Edits to a minibinder against a phage gp6-like head-tail connector protein

The target was the phage gp6-like head-tail connector protein from Bacillota.

Target sequence: MALPEGLLDDVKNYVDMTWEDPESEKKLSGIIARGMAYINRIAGSEQDFTEEAKPRELLFDYVRYVRAGALDEYVKNYLPELLALQIDRKVERYADQQTPAE

Starting binder sequence: MSLEELKEQLRRIAKEDVEESEEKFGSKIGKEALIEAMLEAVESSAEIIVENVPEEPIERVVEAAKRIFKEAVENYFR

A model of the two together, with the target as the first chain:
């Protein structure tokens, strides 16, 4: 999946990758794509990672943790936020189903 | 972490999530539907919850999480 416009550059800045190296950028893009897929799966829908909101924050930290070899710590440290995202989206769907005439 | 430590964390998470859900969606969703949504969300999140206690049977962890979230909703409406 192609990354949203500007996202790669934003993540490069977040992880202090200030040099241009196509191999490193390809690797980073792959990590970003996996992070987006992971967070979309948790949320149950496609999220907007270009908006300054929780999904983007979760993505940037996902990338940082993967690069540090610490993905298991990410899930542990961000359990509250990951559950909150899942719950918010699930409750929204139920709420929409309860009031379809609104 | 231990299962008991996870349970304490989940109790805090659930209390906050119920409060936020009611603030955001309370005019549209009733108590019973909120419970159903929370239990389904716990089922969908089983993989990330179990990763925090990987030596525990997934069924035990999910059942505990569901009970905690249901109790949090019930406490909110008490």
């Amino acid at each position: 999946m192609a990354l949203p416009e500007g996202l790669l550059d934003d993540v490069k800045n977040y992880v202090d990758m200030t040099w241009e190296d196509p191999e490193s950028e390809k690797k980073l893009s792959g990590i970003i794509a996996r992070g987006m897929a992971y967070i979309n799966r948790i949320a149950g829908s496609e999220q907007d990672f270009t908006e300054e909101a929780k999904p983007r924050e979760l993505l940037f930290d996902y990338v940082r943790y993967v690069r540090a070899g610490a993905l298991d710590e990410y899930v542990k440290n961000y359990l509250p936020e990951l559950l909150a995202l899942q719950i918010d989206r699930k409750v929204e769907r139920y709420a929409d189903q309860q009031t379809p005439a609104e | 972490m231990s299962l008991e430590e996870l349970k304490e964390q989940l109790r805090r998470i659930a209390k906050e999530d119920v409060e936020e859900s009611e603030e955001k969606f309370g005019s549209k969703i009733g108590k019973e539907a909120l419970i159903e949504a929370m239990l389904e969300a716990v089922e969908s999140s089983a993989e990330i919850i179990v990763e925090n206690v990987p030596e525990e049977p997934i069924e035990r962890v999910v059942e505990a999480a569901k009970r905690i979230f249901k109790e949090a909703v019930e406490n909110y409406f008490r």

Every structure and binding outcome here was computed, and none was measured.

The first mutant carried I48L, in binder helix 2. Predicted affinity after this edit was lower than for the parent sequence, meaning the best design so far. Isoleucine had rested against target Y38, L79 and L82; leucine kept the latter two and traded Y38 for V75. Although binder S45 gained a hydrogen bond to target Q86, this hydrophobic patch seemed to prefer isoleucine's shape.

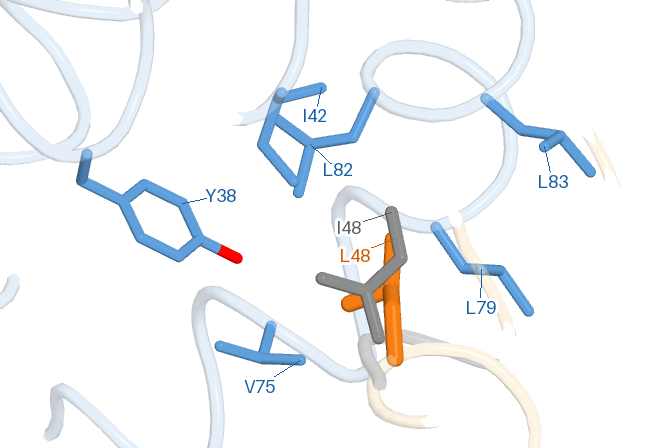
I48L near target Y38, V75, L79 and L82, with the old side chain gray, the new one orange and target residues blue. These views use one predicted model apiece and draw its polar contacts as dashes; some don't hold up in repeat predictions, and the text doesn't count them.

The computed binding call for L6I, E36D and M38E together was a loss. Position 6, in helix 1, still grazed target L79. In helix 2, the shorter D36 only brushed target Y94, and E38 largely gave up methionine's packing against target I87. A carboxylate is a poor partner for isoleucine, though no edit could be singled out.

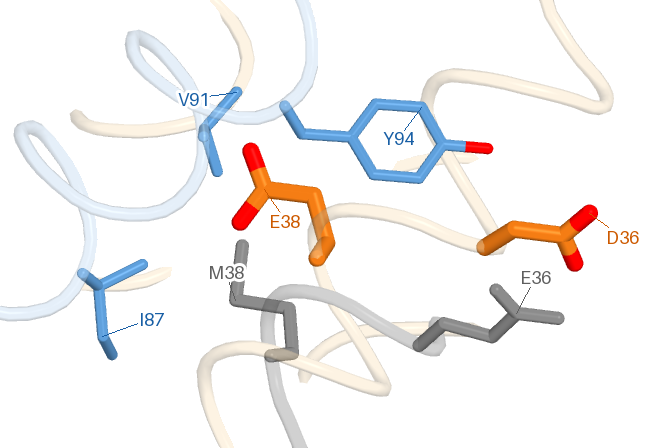
M38E and E36D with target I87, V91 and Y94.

With I29F, E51N and N52Y, predicted affinity fell sharply. Binder I29, in a loop, had lain against target Y94 and A95, while helix 2 residues E51 and N52 had skimmed target V75 and K76/L79, respectively. The mutant could not be docked reliably, so crowding by the new aromatic rings remained only a guess.

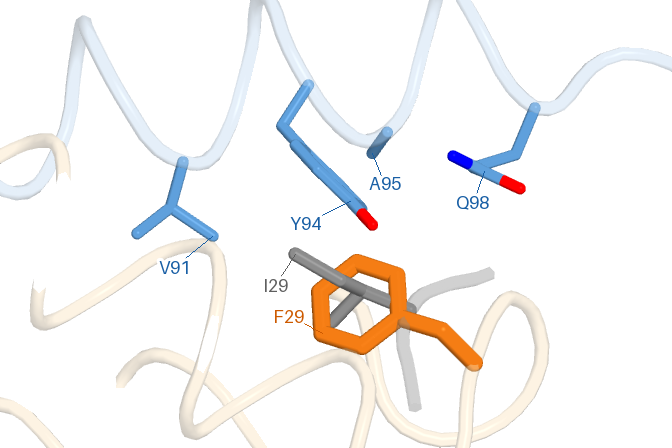
I29F with target V91, Y94, A95 and Q98.

Introducing E22M, A37K and S44D raised predicted affinity. In helix 2, S44 had only grazed target Q86 and K90, whereas D44 formed a salt bridge with K90. K37 kept alanine's contacts with target K90 and Y94, plausibly through its long aliphatic stem, but lost V91. Position 22, in helix 1, had no lasting target contact either way. Binder S45 also gained a hydrogen bond to target Q86. The new charge pair was an attractive explanation, but was never isolated. All three edits entered the parent sequence.

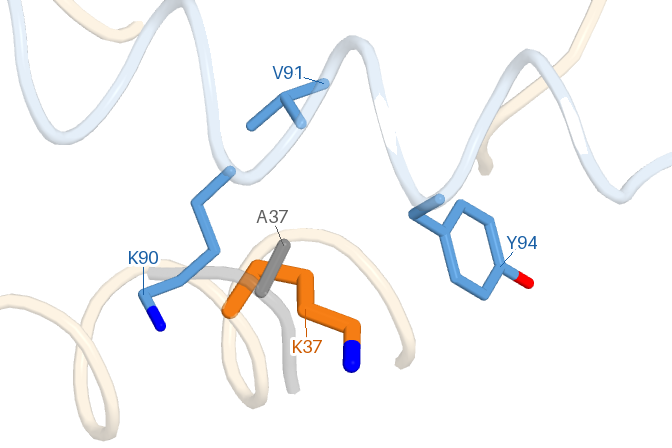
A37K with target K90, V91 and Y94.

Judged against this new parent sequence, the K24Y mutant's modelled hold was much looser. The helix 1 lysine had formed a salt bridge with target D88, and tyrosine found no stable partner. Binder I13 and I49 also lost contact with target L83. This single edit suggested that the positive charge facing D88 was an important anchor.

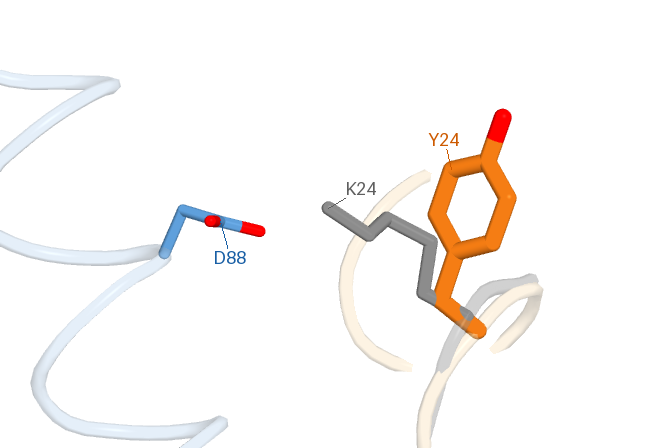
K24Y with target D88.

Expected affinity after K28T, A33L and E51D was greatly reduced. Binder loop residue K28 had touched target A95, and in helix 2, A33 had met target Y94 while E51 skimmed V75 and K76. None of the replacements kept a consistent contact. The binder adopted a different pose, which obscured each edit's part.

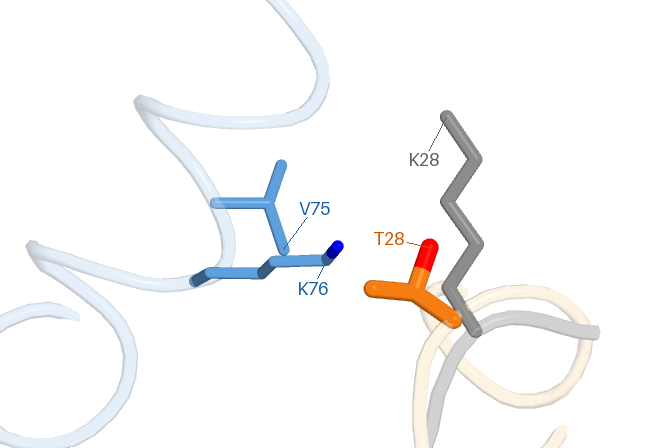
K28T, with the old binder laid onto the new pose and target V75 and K76 drawn.

For A41D, I49W and N52Y, all in helix 2, the predicted call was a large loss. The original residues had sat against target K90, L83 and K76, respectively, and the mutant had no trustworthy placement. Aspartate might have paired with K90, but all three replacements added bulk, perhaps more than this face of the helix could accommodate.

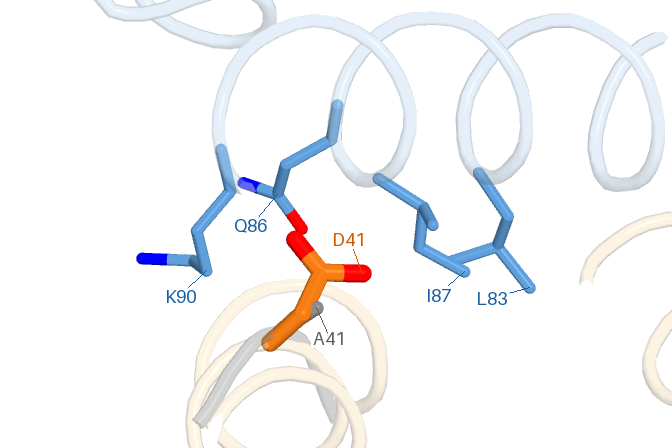
A41D laid onto the earlier design's pose, with target L83, Q86, I87 and K90.

With I13L, F25V and I48W, computed affinity dropped steeply. In helix 1, I13 had covered target L79, P80 and L83, but leucine kept only P80. F25 had spanned target D88, V91, E92 and A95, but valine reached only A95. W48 kept target I42 and exchanged V75 for L79, L82 and L83. Its broader reach apparently did not offset the thinner packing along helix 1, and its bulk may have contributed to that thinning.

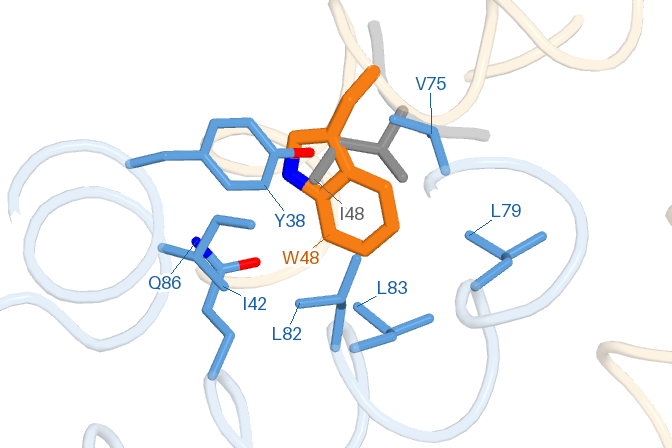
I48W with target I42, V75, L79, L82 and L83.

Introducing L6E, M38R and E40M greatly lowered predicted affinity. The pose shifted, and position 6 grazed target K76 instead of L79. R38 met target V91 where methionine had met I87, and M40, also in helix 2, lost glutamate's contact with target K90. Binder K28 gained a salt bridge to target D96, evidently too little compensation. Charging two hydrophobic positions while removing an acid beside K90 could each have hurt.

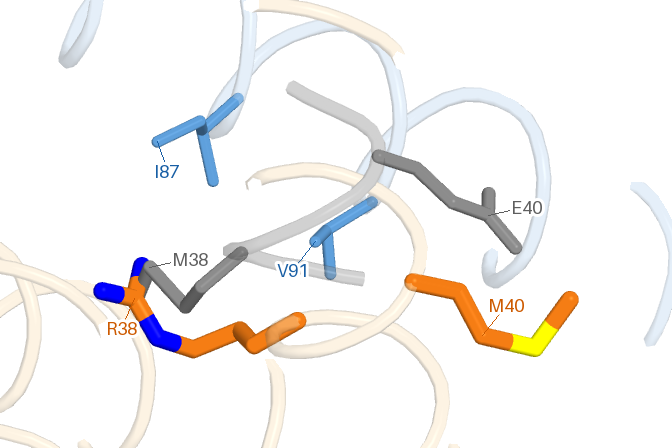
M38R and E40M, with the old binder laid onto the new pose and target I87 and V91 drawn.

Relative to the parent sequence, the L6V mutant's predicted hold was looser. The shorter valine lost leucine's glancing contact with target L79, and binder E20 came close to the similarly charged target D88. These small changes explained the result only partly; leucine may also have helped to position helix 1.

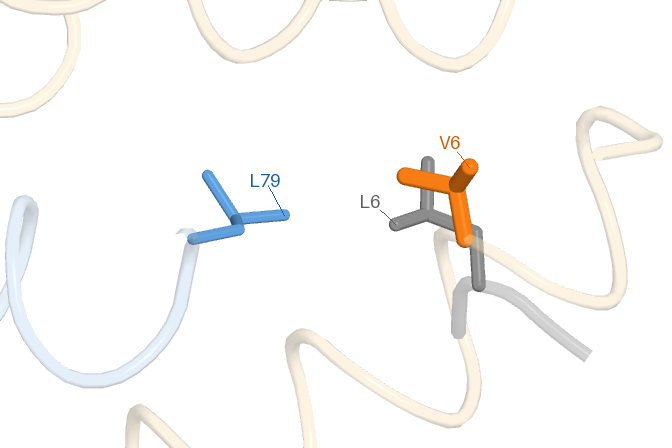
L6V with target L79.

Modelled affinity after E51A was improved. Alanine, like glutamate, only skimmed target V75 and K76, so the contacts did not explain the gain. Alanine favors helices, which may have steadied helix 2, and it removed a negative charge from the vicinity of target D72. Asparagine and aspartate had been tried here only alongside other edits, so they could not test either idea. E51A joined the parent sequence.

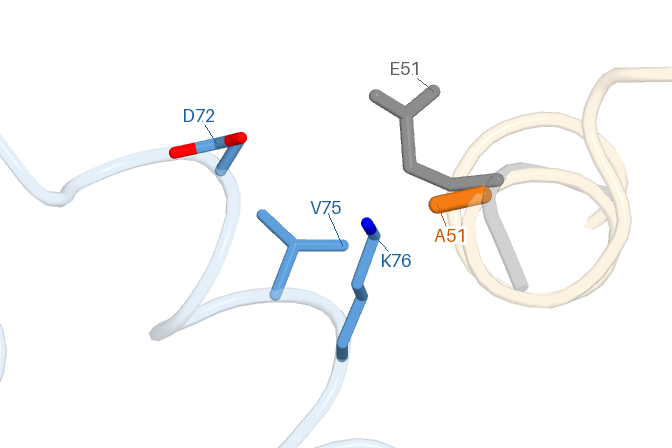
E51A with target D72, V75 and K76.

The computed call for S27A was essentially no change. Neither serine nor alanine at this binder loop position made lasting contact with the target, so the hydroxyl appeared dispensable. The parent sequence kept serine.

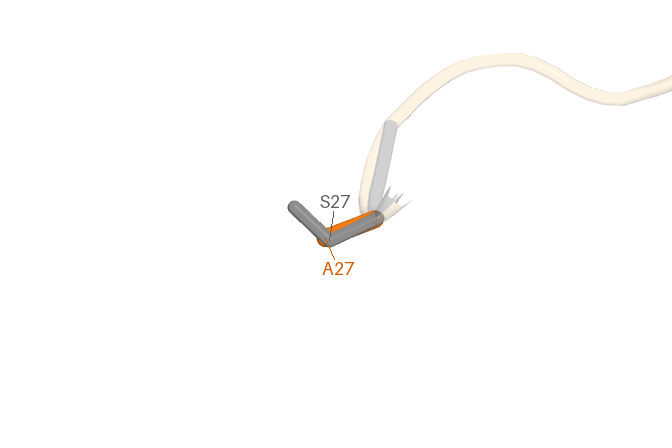
S27A, with no target residue close enough to be drawn.

With K28N, predicted affinity stayed about where it was. Asparagine rested against target A95 as lysine had, suggesting that this loop contact needed neither a long side chain nor a positive charge. The edit was not carried forward.

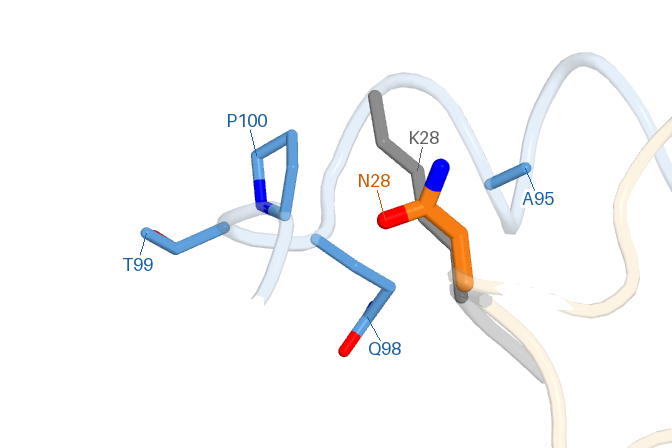
K28N with target A95, Q98, T99 and P100.

Introducing S27L, I48V and F69A lowered expected affinity drastically. No credible complex emerged. S27 had been clear of the target, but I48 had nestled among target I42, V75, L79 and L82, and F69, in helix 3, had covered target L83 and I87. Shrinking both probably stripped away hydrophobic packing, although the three edits were not separated.

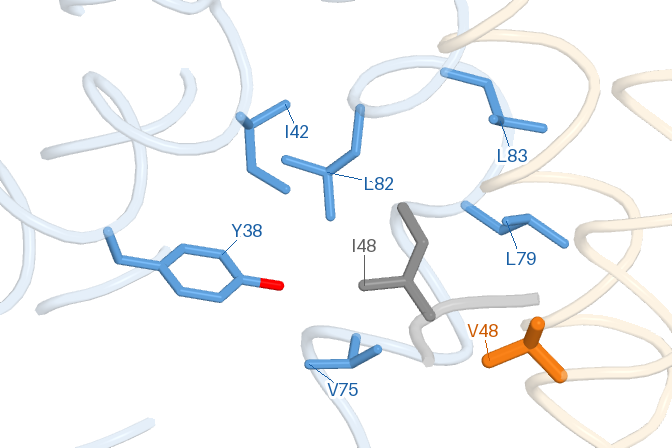
I48V laid onto the earlier design's pose, with target I42, V75, L79 and L82.

Compared with the parent sequence, the A33K mutant's modelled hold was neither appreciably firmer nor looser. Lysine lay against target Y94 as alanine had, presumably with its charged tip in solvent. The position therefore had room for a long, flexible side chain, but alanine was retained.

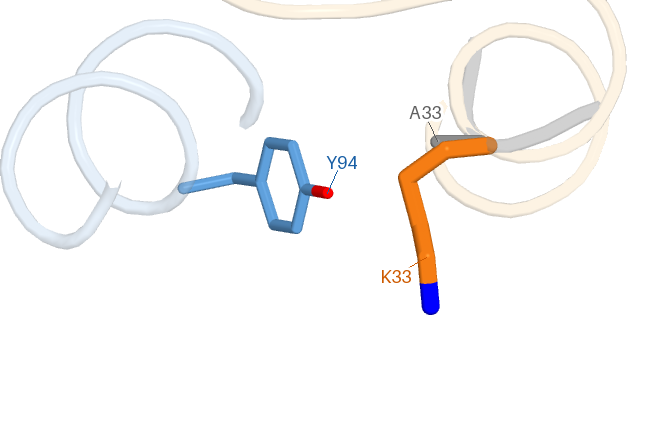
A33K with target Y94.

Predicted affinity after F25L was reduced. Leucine touched the same target residues as phenylalanine, V91, E92 and A95, while the salt bridge from binder E40 to target K90 disappeared. The broad ring may have covered this helical surface more fully, consistent with the shrunken footprint of valine earlier.

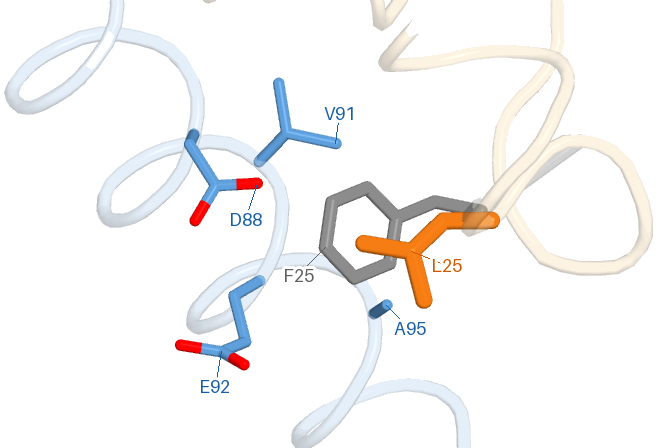
F25L with target D88, V91, E92 and A95.

The predicted call for A41P was a large loss. Proline added target Q86 and I87 to alanine's contact with K90, but binder I48 lost target I42 and L82. Proline lacks a backbone amide hydrogen and probably distorted helix 2, so extra local contact came at the expense of packing farther along.

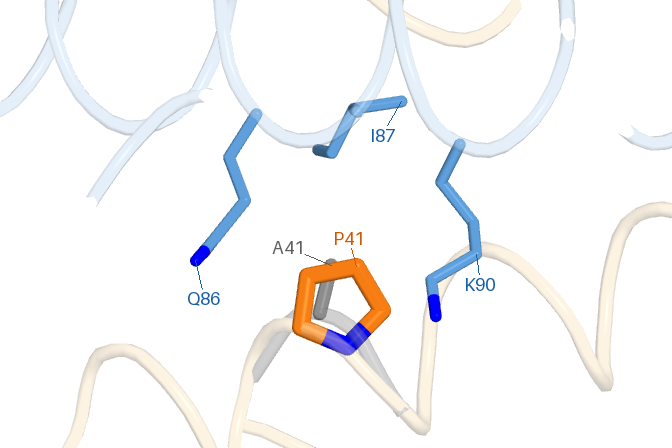
A41P with target Q86, I87 and K90.

The best design overall carried E22M, A37K, S44D and E51A. Its predicted binding was far better than that of the starting binder, and its interface was modelled with confidence.

Final binder sequence: MSLEELKEQLRRIAKEDVEESMEKFGSKIGKEALIEKMLEAVEDSAEIIVANVPEEPIERVVEAAKRIFKEAVENYFR

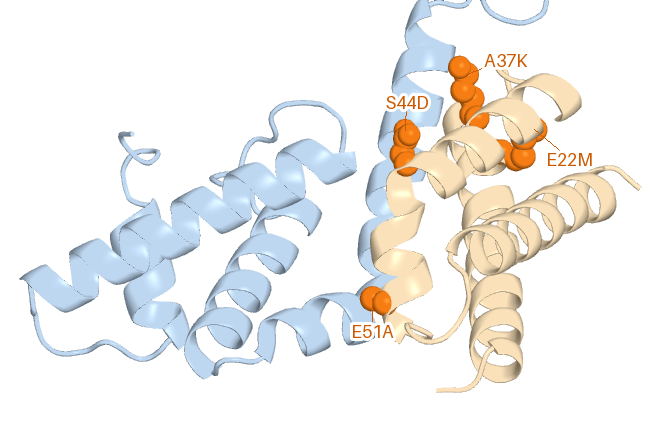
The final complex, with the target pale blue, the binder pale orange and side chains that differ from the start shown as orange spheres.

The predictions favored well-fitted hydrophobic side chains along the target's helical surface. Binder I48 met target I42, V75, L79 and L82, and even leucine was a poorer fit. Binder F25 covered target V91, E92 and A95, where the ring outperformed leucine. Binder I13 faced target L79, P80 and L83, F69 faced L83 and I87, M38 faced I87, and I29 faced V91 and Y94, although these four were changed only in combinations.

The favored polar pattern was a positive residue at binder position 24 for target D88, acids at 40 and 44 for target K90, and S45 hydrogen-bonding to target Q86. Alanine was preferred to glutamate at binder position 51, while 27, 28 and 33 tolerated some substitutions without benefit. The predictions argued against breaking the K24 salt bridge, shortening L6 or F25, and putting proline at 41. Less directly, they also disfavored charge at 38 and adding several bulky residues to the binding face at once.